A helical minibinder against a putative secreted protein from Pseudomonadota

A tryptophan on a helix is the most distinctive residue of this site on a putative secreted protein from Pseudomonadota. Around it lie aliphatic and polar side chains from neighbouring helices and an adjoining loop. A 64-residue minibinder was varied against this surface. All the structures and outcomes described here were computed, and none was measured.

Target sequence: MTPVQVSPSFFISSQIAPEDVTALAEQGFVALINNRPDGEAPDQPDSMDIEAAARAAGLAYLHAPMCGAEISLADVERIHDLTEQATGKVLGFCRSGARSMLGWALARSEDLPADELIALARGAGHDLSQWRSVFDARYAAHG

Starting binder: MSAEERIERIAEEFRRRAGKVAELGEALVNMARRKLAEGEDPEAVERELLEALEQLLREAKKLD

The binder faced the site with its second and third helices. Helix 2 ran from the target's loop around A69 and I71 to the helix bearing S133 through A140, while helix 3 crossed Q130 and the tryptophan, W131. Throughout, residues numbered up to 64 are the binder's and higher numbers are the target's. Each round mutated the best design so far, called the parent, and was judged against it.

Round 1 combined K20H, Q55K and E59L, and the variant underperformed the parent in silico. In the parent, K20 lay against the target's E70, Q55 hydrogen-bonded to Q130, and E59 rested on Q130 and W131. The variant could not be placed reliably on the target, so its contacts were unknown and no single mutation could be blamed.

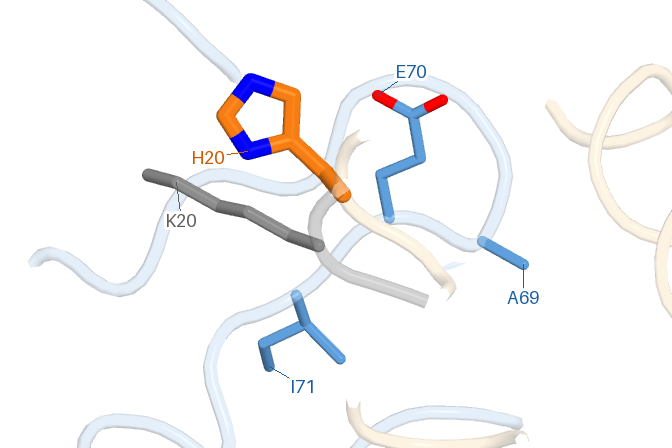
K20H near A69, E70 and I71, with the old side chain in gray, the new one in orange and the target's residues in blue. These views use one predicted model apiece and draw its polar contacts as dashes; the description keeps to bonds found in a majority of the models.

Round 2 introduced L24M, L56G and L63G, which together underperformed by a wide margin in silico. The three leucines had covered hydrophobic ground: L24 met I71, L73 and L106, L56 met W131, and L63 met I71, R99 and L102. No dependable complex emerged. Glycine removes the side chain and tends to destabilize helices, and either effect could have contributed.

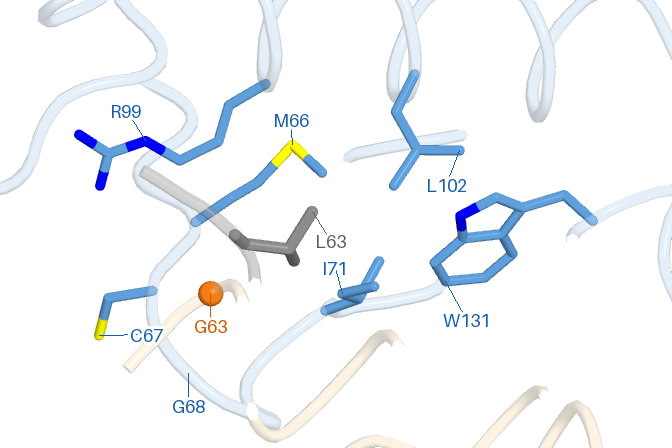
L63G near the target's I71, R99, L102 and W131, with the variant laid onto the parent's pose.

In round 3, L28I, A52L and A60T underperformed heavily in silico. L28 had sat against S133 and V134, A52 had grazed S133, and A60 had touched A69. Isoleucine and threonine branch close to the backbone and suit helices less well than the residues they replaced, but the binding mode was too uncertain to show a cause.

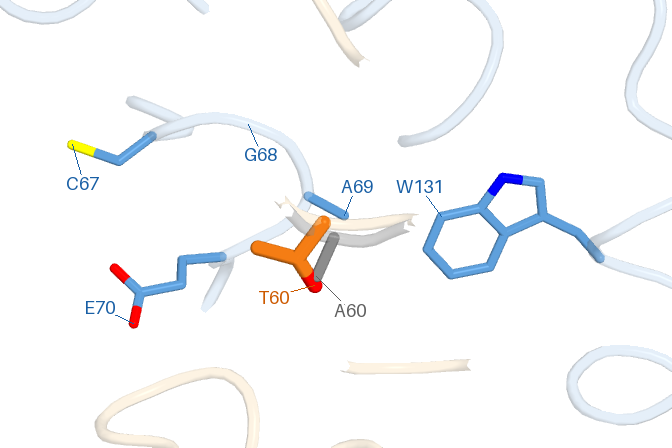
A60T beside the target's G68, A69, E70 and W131.

Round 4 made the single mutation D64E and fell far short of the parent in silico. The binder's terminal aspartate had formed a salt bridge with R95 and a backbone hydrogen bond to R99. Glutamate keeps the charge and adds only a methylene, yet the variant found no settled position. Altered reach may have mattered, though the contacts do not account for so large a loss.

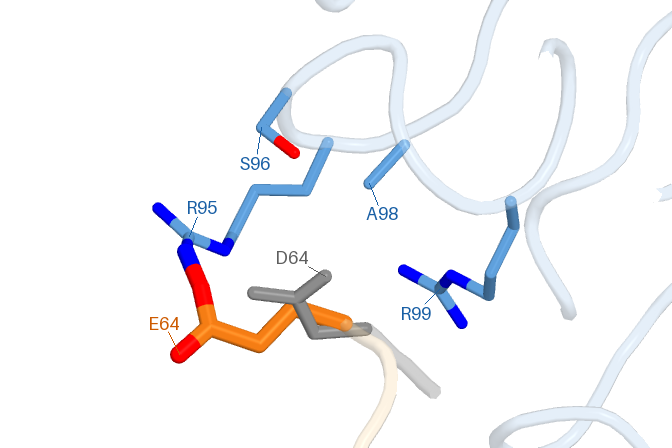
D64E with the target's R95, S96, A98 and R99.

Round 5 brought together E23K, A27V and K61W, and the design underperformed sharply in silico. E23 had hydrogen-bonded to the backbone of L73, A27 had touched A137, and K61 had only brushed G68. A lysine side chain cannot accept a hydrogen bond as a carboxylate does, which is one possible explanation, but the model offered no trustworthy arrangement in which to check it.

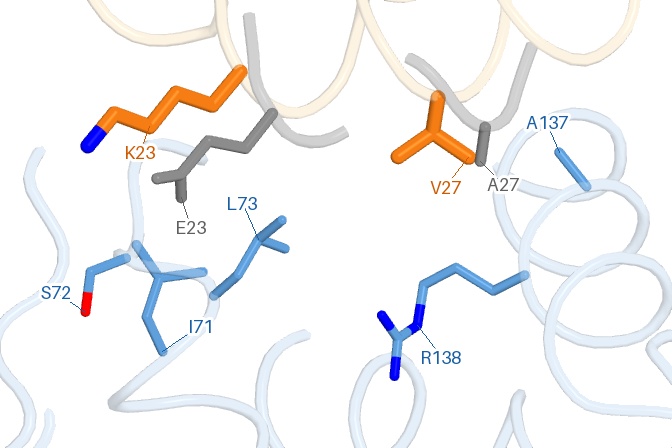
A27V and E23K facing the target's S72, L73, A137 and R138.

R34Y, alone in round 6, underperformed greatly in silico. R34 had lain against the target's A140 at the edge of the site. With a rigid ring in place of the flexible, charged chain, the binder's placement became uncertain, a result that this modest contact does not explain.

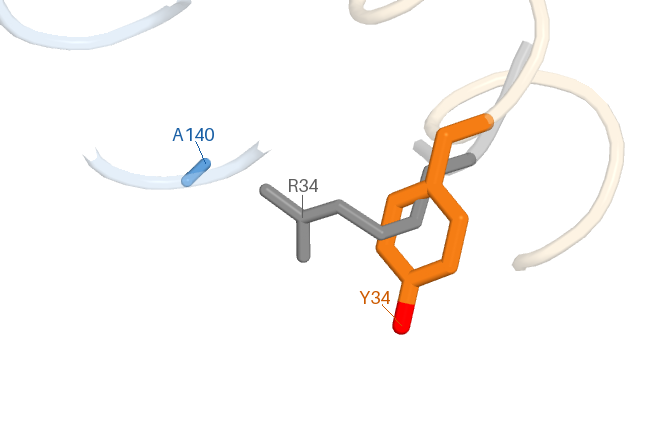
R34Y next to the target's A140.

Round 7 tested Q55R, which outperformed the parent by a wide margin in silico. Like the glutamine, the arginine lay along Q130 and hydrogen-bonded to it, while elsewhere A60 eased away from A69. The gain belonged to this mutation, although no new partner accounted for it. Arginine's longer reach and guanidinium donors may have served Q130 better. This design became the parent.

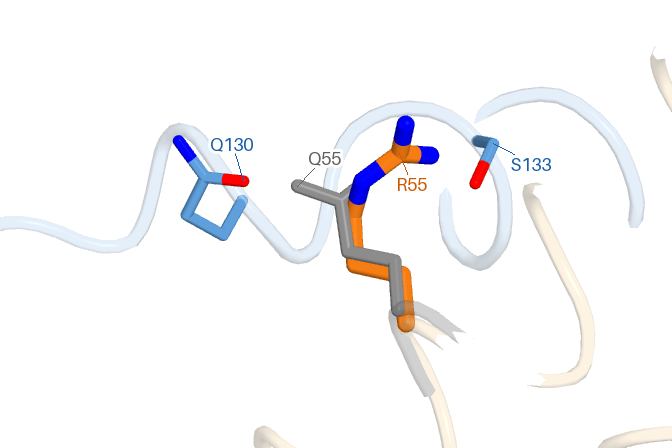
Q55R beside the target's Q130 and S133.

In round 8, L28I, A52E and A60L jointly outperformed the parent in silico. I28 kept the contacts with S133 and V134, E52 reached S133 more fully than alanine had, and L60 settled against G68 and W131. The surroundings shifted too: V21 gained E70, A27 gained R138 and L56 gained V134, while V21 lost its backbone hydrogen bond with A69 and L63 left I71. Fuller coverage by helix 3 may have helped, but the credit could not be divided. All three mutations were carried forward.

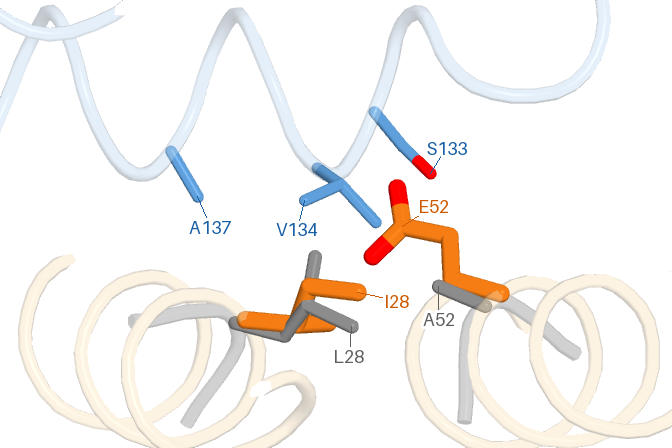
L28I and A52E against the target's S133, V134 and A137.

Round 9 applied K20L, L24M and D64S, and the result underperformed severely in silico. In this parent, K20 formed a salt bridge with E70, L24 nestled among I71, L106 and W131, and D64 scarcely reached R95. Leucine could not have maintained the salt bridge, and methionine is more flexible than the leucine it replaced. Without a credible complex, these remained only possible causes.

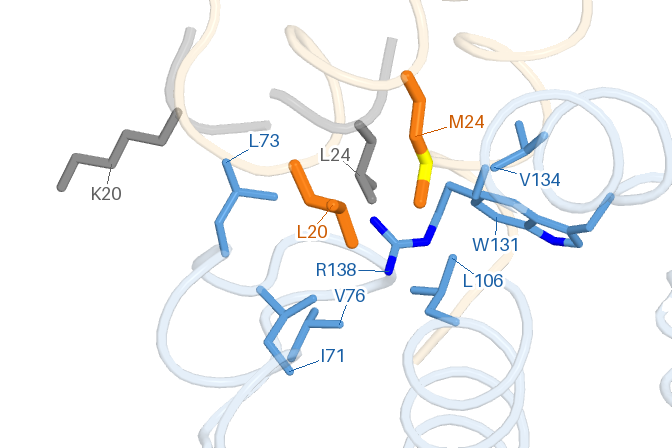
L24M and K20L, with the target's I71, L73, L106 and W131.

With V21I, E23D and R55E, round 10 underperformed the parent substantially in silico. V21 had fitted against A69, E70 and I71, while E23 and R55 had hydrogen-bonded to the L73 backbone and Q130, respectively. One bonding side chain was thus shortened and the other reversed in charge. Either change might have disrupted the fit, which the model left unresolved.

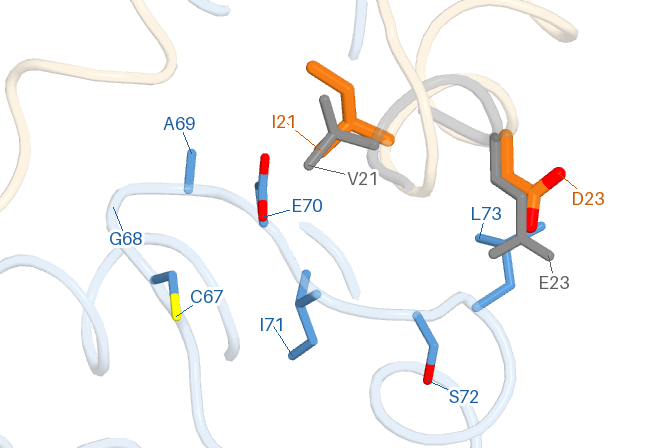
V21I and E23D along the target's A69, E70, I71, S72 and L73.

Round 11 combined V21Q, I28W and R55N, which underperformed markedly in silico. The mutations put a polar group where valine had met the target's loop, a bulky ring where isoleucine had met S133 and V134, and a short amide where arginine had reached Q130. Each was a plausible liability, and no reliable pose was obtained to distinguish them.

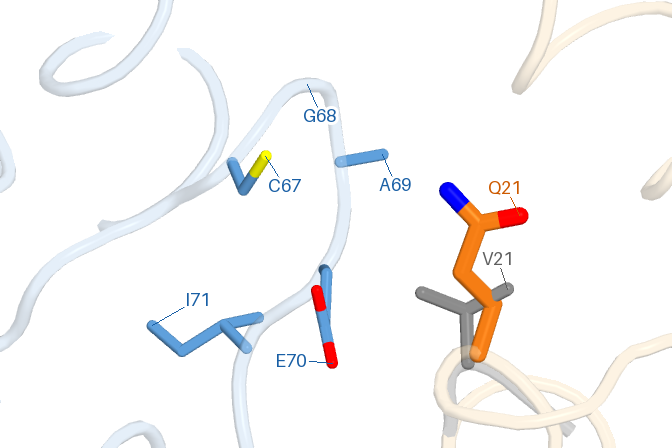
V21Q beside the target's G68, A69, E70 and I71.

Round 12 made the reversion L60A, and it underperformed by a large margin in silico. Alanine gave up the leucine's contacts with G68 and W131, forming a backbone hydrogen bond with A69 instead. The K20 salt bridge to E70 and the L56 contact with V134 also disappeared. In this parent, the leucine apparently helped to seat the binder in a way the backbone bond could not replace.

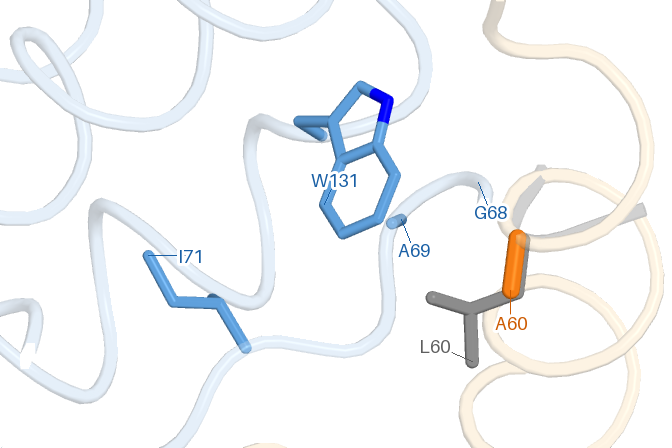
L60A among the target's G68, A69, I71 and W131.

R55Y, in round 13, strongly underperformed the parent in silico. The arginine had lain along Q130 and bonded to it, whereas the tyrosine variant had no well-defined place on the target. Tyrosine can also donate a hydrogen bond, so the position seemed to need more than a donor, perhaps arginine's combination of length, flexibility and charge.

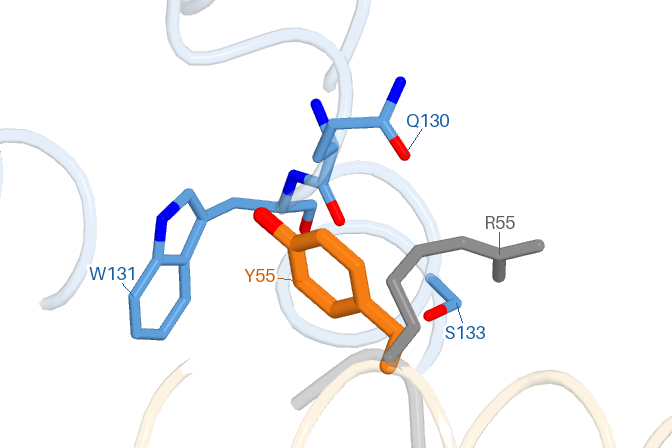
R55Y near the target's Q130, W131 and S133, with the variant laid onto the parent's pose.

Round 14 tested L24W, which underperformed steeply in silico. The tryptophan kept the leucine's partners I71, L106 and W131, added L73 and V134, and hydrogen-bonded to the I71 backbone. However, V21 lost both A69 and I71, and K20 traded its salt bridge for contacts with I71 and S72. D64 also moved against R95. The large ring probably gained its contacts by displacing its neighbours from the target's loop.

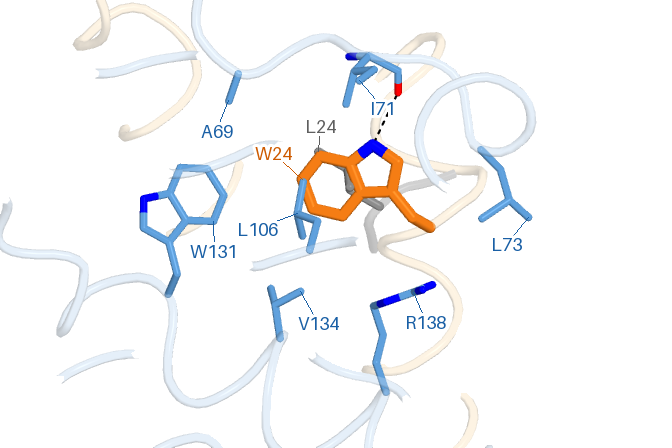
L24W surrounded by the target's I71, L73, L106, W131 and V134.

In round 15, A27Y came with the reversions I28L and L60A, and the design outperformed the parent in silico. Where alanine had touched A137 and R138, tyrosine also reached L73, A141 and H142, and hydrogen-bonded to R138 and H142. L28 kept S133 and V134, and A60 returned to A69. K20 gained S72 and L63 moved from G68 to I71, while V21 left E70 and L56 left V134.

Since L60A alone had been costly, the other mutations evidently offset it or changed its effect. The tyrosine was the likelier contributor, with a ring to cover nonpolar surface and a hydroxyl for polar partners, but it was not tested alone. This design became the parent.

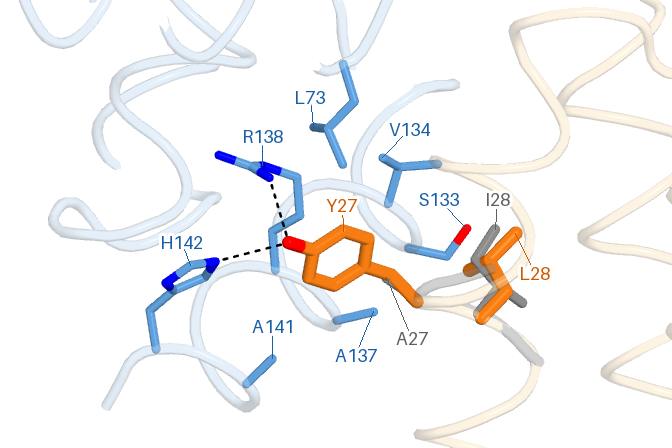
A27Y and I28L against the target's L73, S133, V134, A137, R138, A141 and H142.

Round 16 introduced E52L, which underperformed in silico. Leucine still touched S133, and A60 and L63 drew closer to the target's loop, but V21 lost A69 and I71, and K20 lost S72. A carboxylate may suit the neighbourhood of a serine hydroxyl better than a hydrocarbon does, although no hydrogen bond between E52 and S133 had been seen.

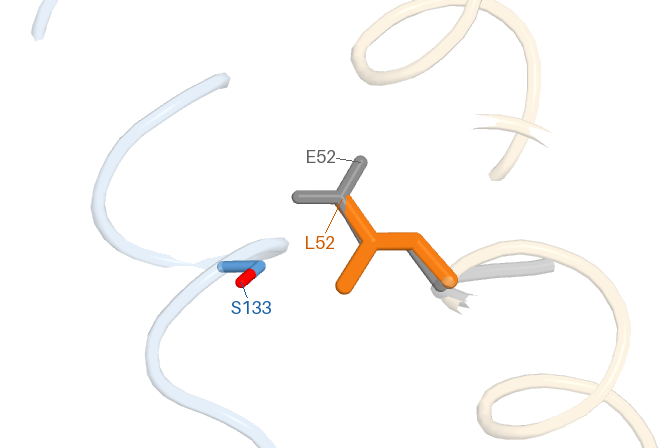
E52L next to the target's S133.

The round 17 mutations, Y27F, E52A and R58E, underperformed the parent in silico. Phenylalanine stayed against L73, A137, R138 and A141 but lost H142 and the tyrosine's hydrogen bonds. A52 only skimmed S133, position 58 had no lasting target contact with either residue, and D64 regained a backbone bond to R99. The result was consistent with a useful hydroxyl at 27, though the other mutations could have shared the blame.

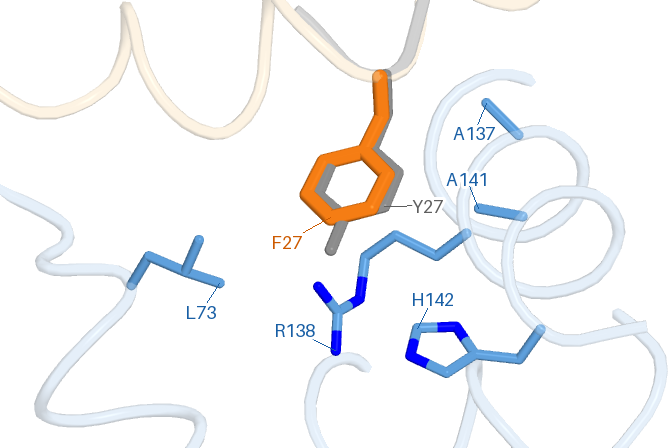
Y27F among the target's L73, A137, R138, A141 and H142.

Round 18 combined V21I, Y27A and R34Q, and underperformed by far in silico. I21 kept A69 and I71 and added a backbone bond with A69, while Q34 lost the arginine's faint touch on A140 and A141. A27 retained only A137. L24 gained L73, and D64 engaged R95 and R99, but these gains did not compensate. Removal of the tyrosine's ring and hydroxyl was the most likely cause.

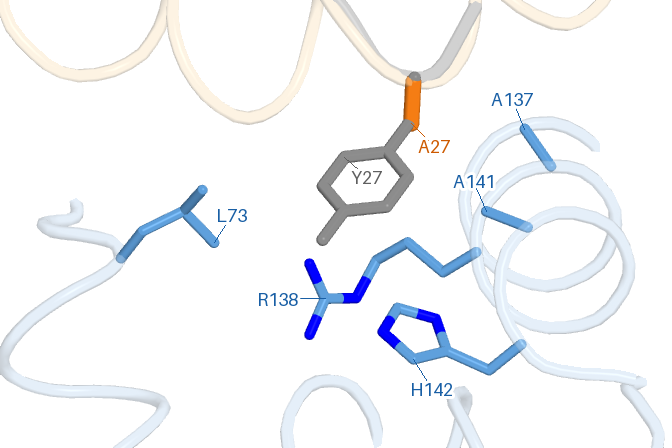
Y27A facing the target's L73, A137, R138, A141 and H142.

In round 19, L24F, L28N and E59Q underperformed heavily in silico. F24 spread beyond I71 and L106 to L73, V76, V134 and R138. N28 hydrogen-bonded to S133 but gave up the leucine's nonpolar contacts, and Q59 stayed on Q130 and W131. Despite small gains by L56 and A60, V21 lost A69 and I71, and K20 shifted from S72 to I71. The displacement of V21 echoed L24W and suggested crowding, though the polar residue at 28 may also have hurt.

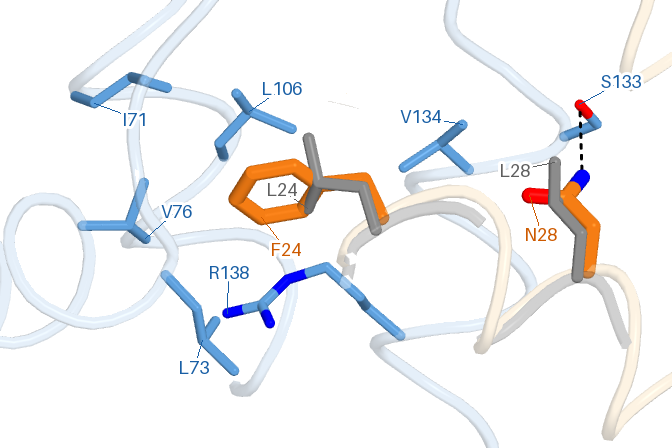
L24F and L28N with the target's I71, L73, V76, L106, S133, V134 and R138.

The best design overall came from round 15. It differed from the start by A27Y, A52E and Q55R, far outperformed it in silico, and had a confidently predicted interface.

Final binder: MSAEERIERIAEEFRRRAGKVAELGEYLVNMARRKLAEGEDPEAVERELLEELERLLREAKKLD

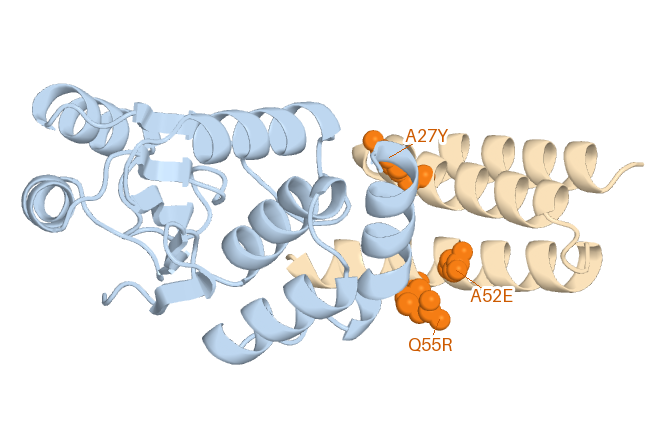
The final complex, with the target in pale blue, the binder in pale orange and the side chains that differ from the start as orange spheres.

Against this target, the predictions favored an aliphatic centre of moderate size: V21 on A69 and I71, L24 on I71 and L106, L28 or isoleucine on S133 and V134, L56 on W131, and L63 on I71, R99 and L102. Position 60 depended on context, with leucine preferred in one parent and alanine serving in the final design.

Around that centre, they favored side chains with both reach and a polar tip. Single mutations supported arginine at 55 for Q130 and glutamate over leucine at 52 beside S133. Combined mutations pointed to tyrosine at 27, spanning L73 to H142 and bonding to R138 and H142. K20 by E70, E23 at the L73 backbone and E59 over Q130 and W131 were retained throughout, though never tested singly.

The predictions disfavored aromatic bulk at 24, even when it added contacts, as well as tyrosine at 34 or 55 and glutamate at 64. On the weaker evidence of combined mutations, they also argued against glycine in place of the helix 3 leucines, polar residues at 21 or 28, and removal of the ring or hydroxyl at 27.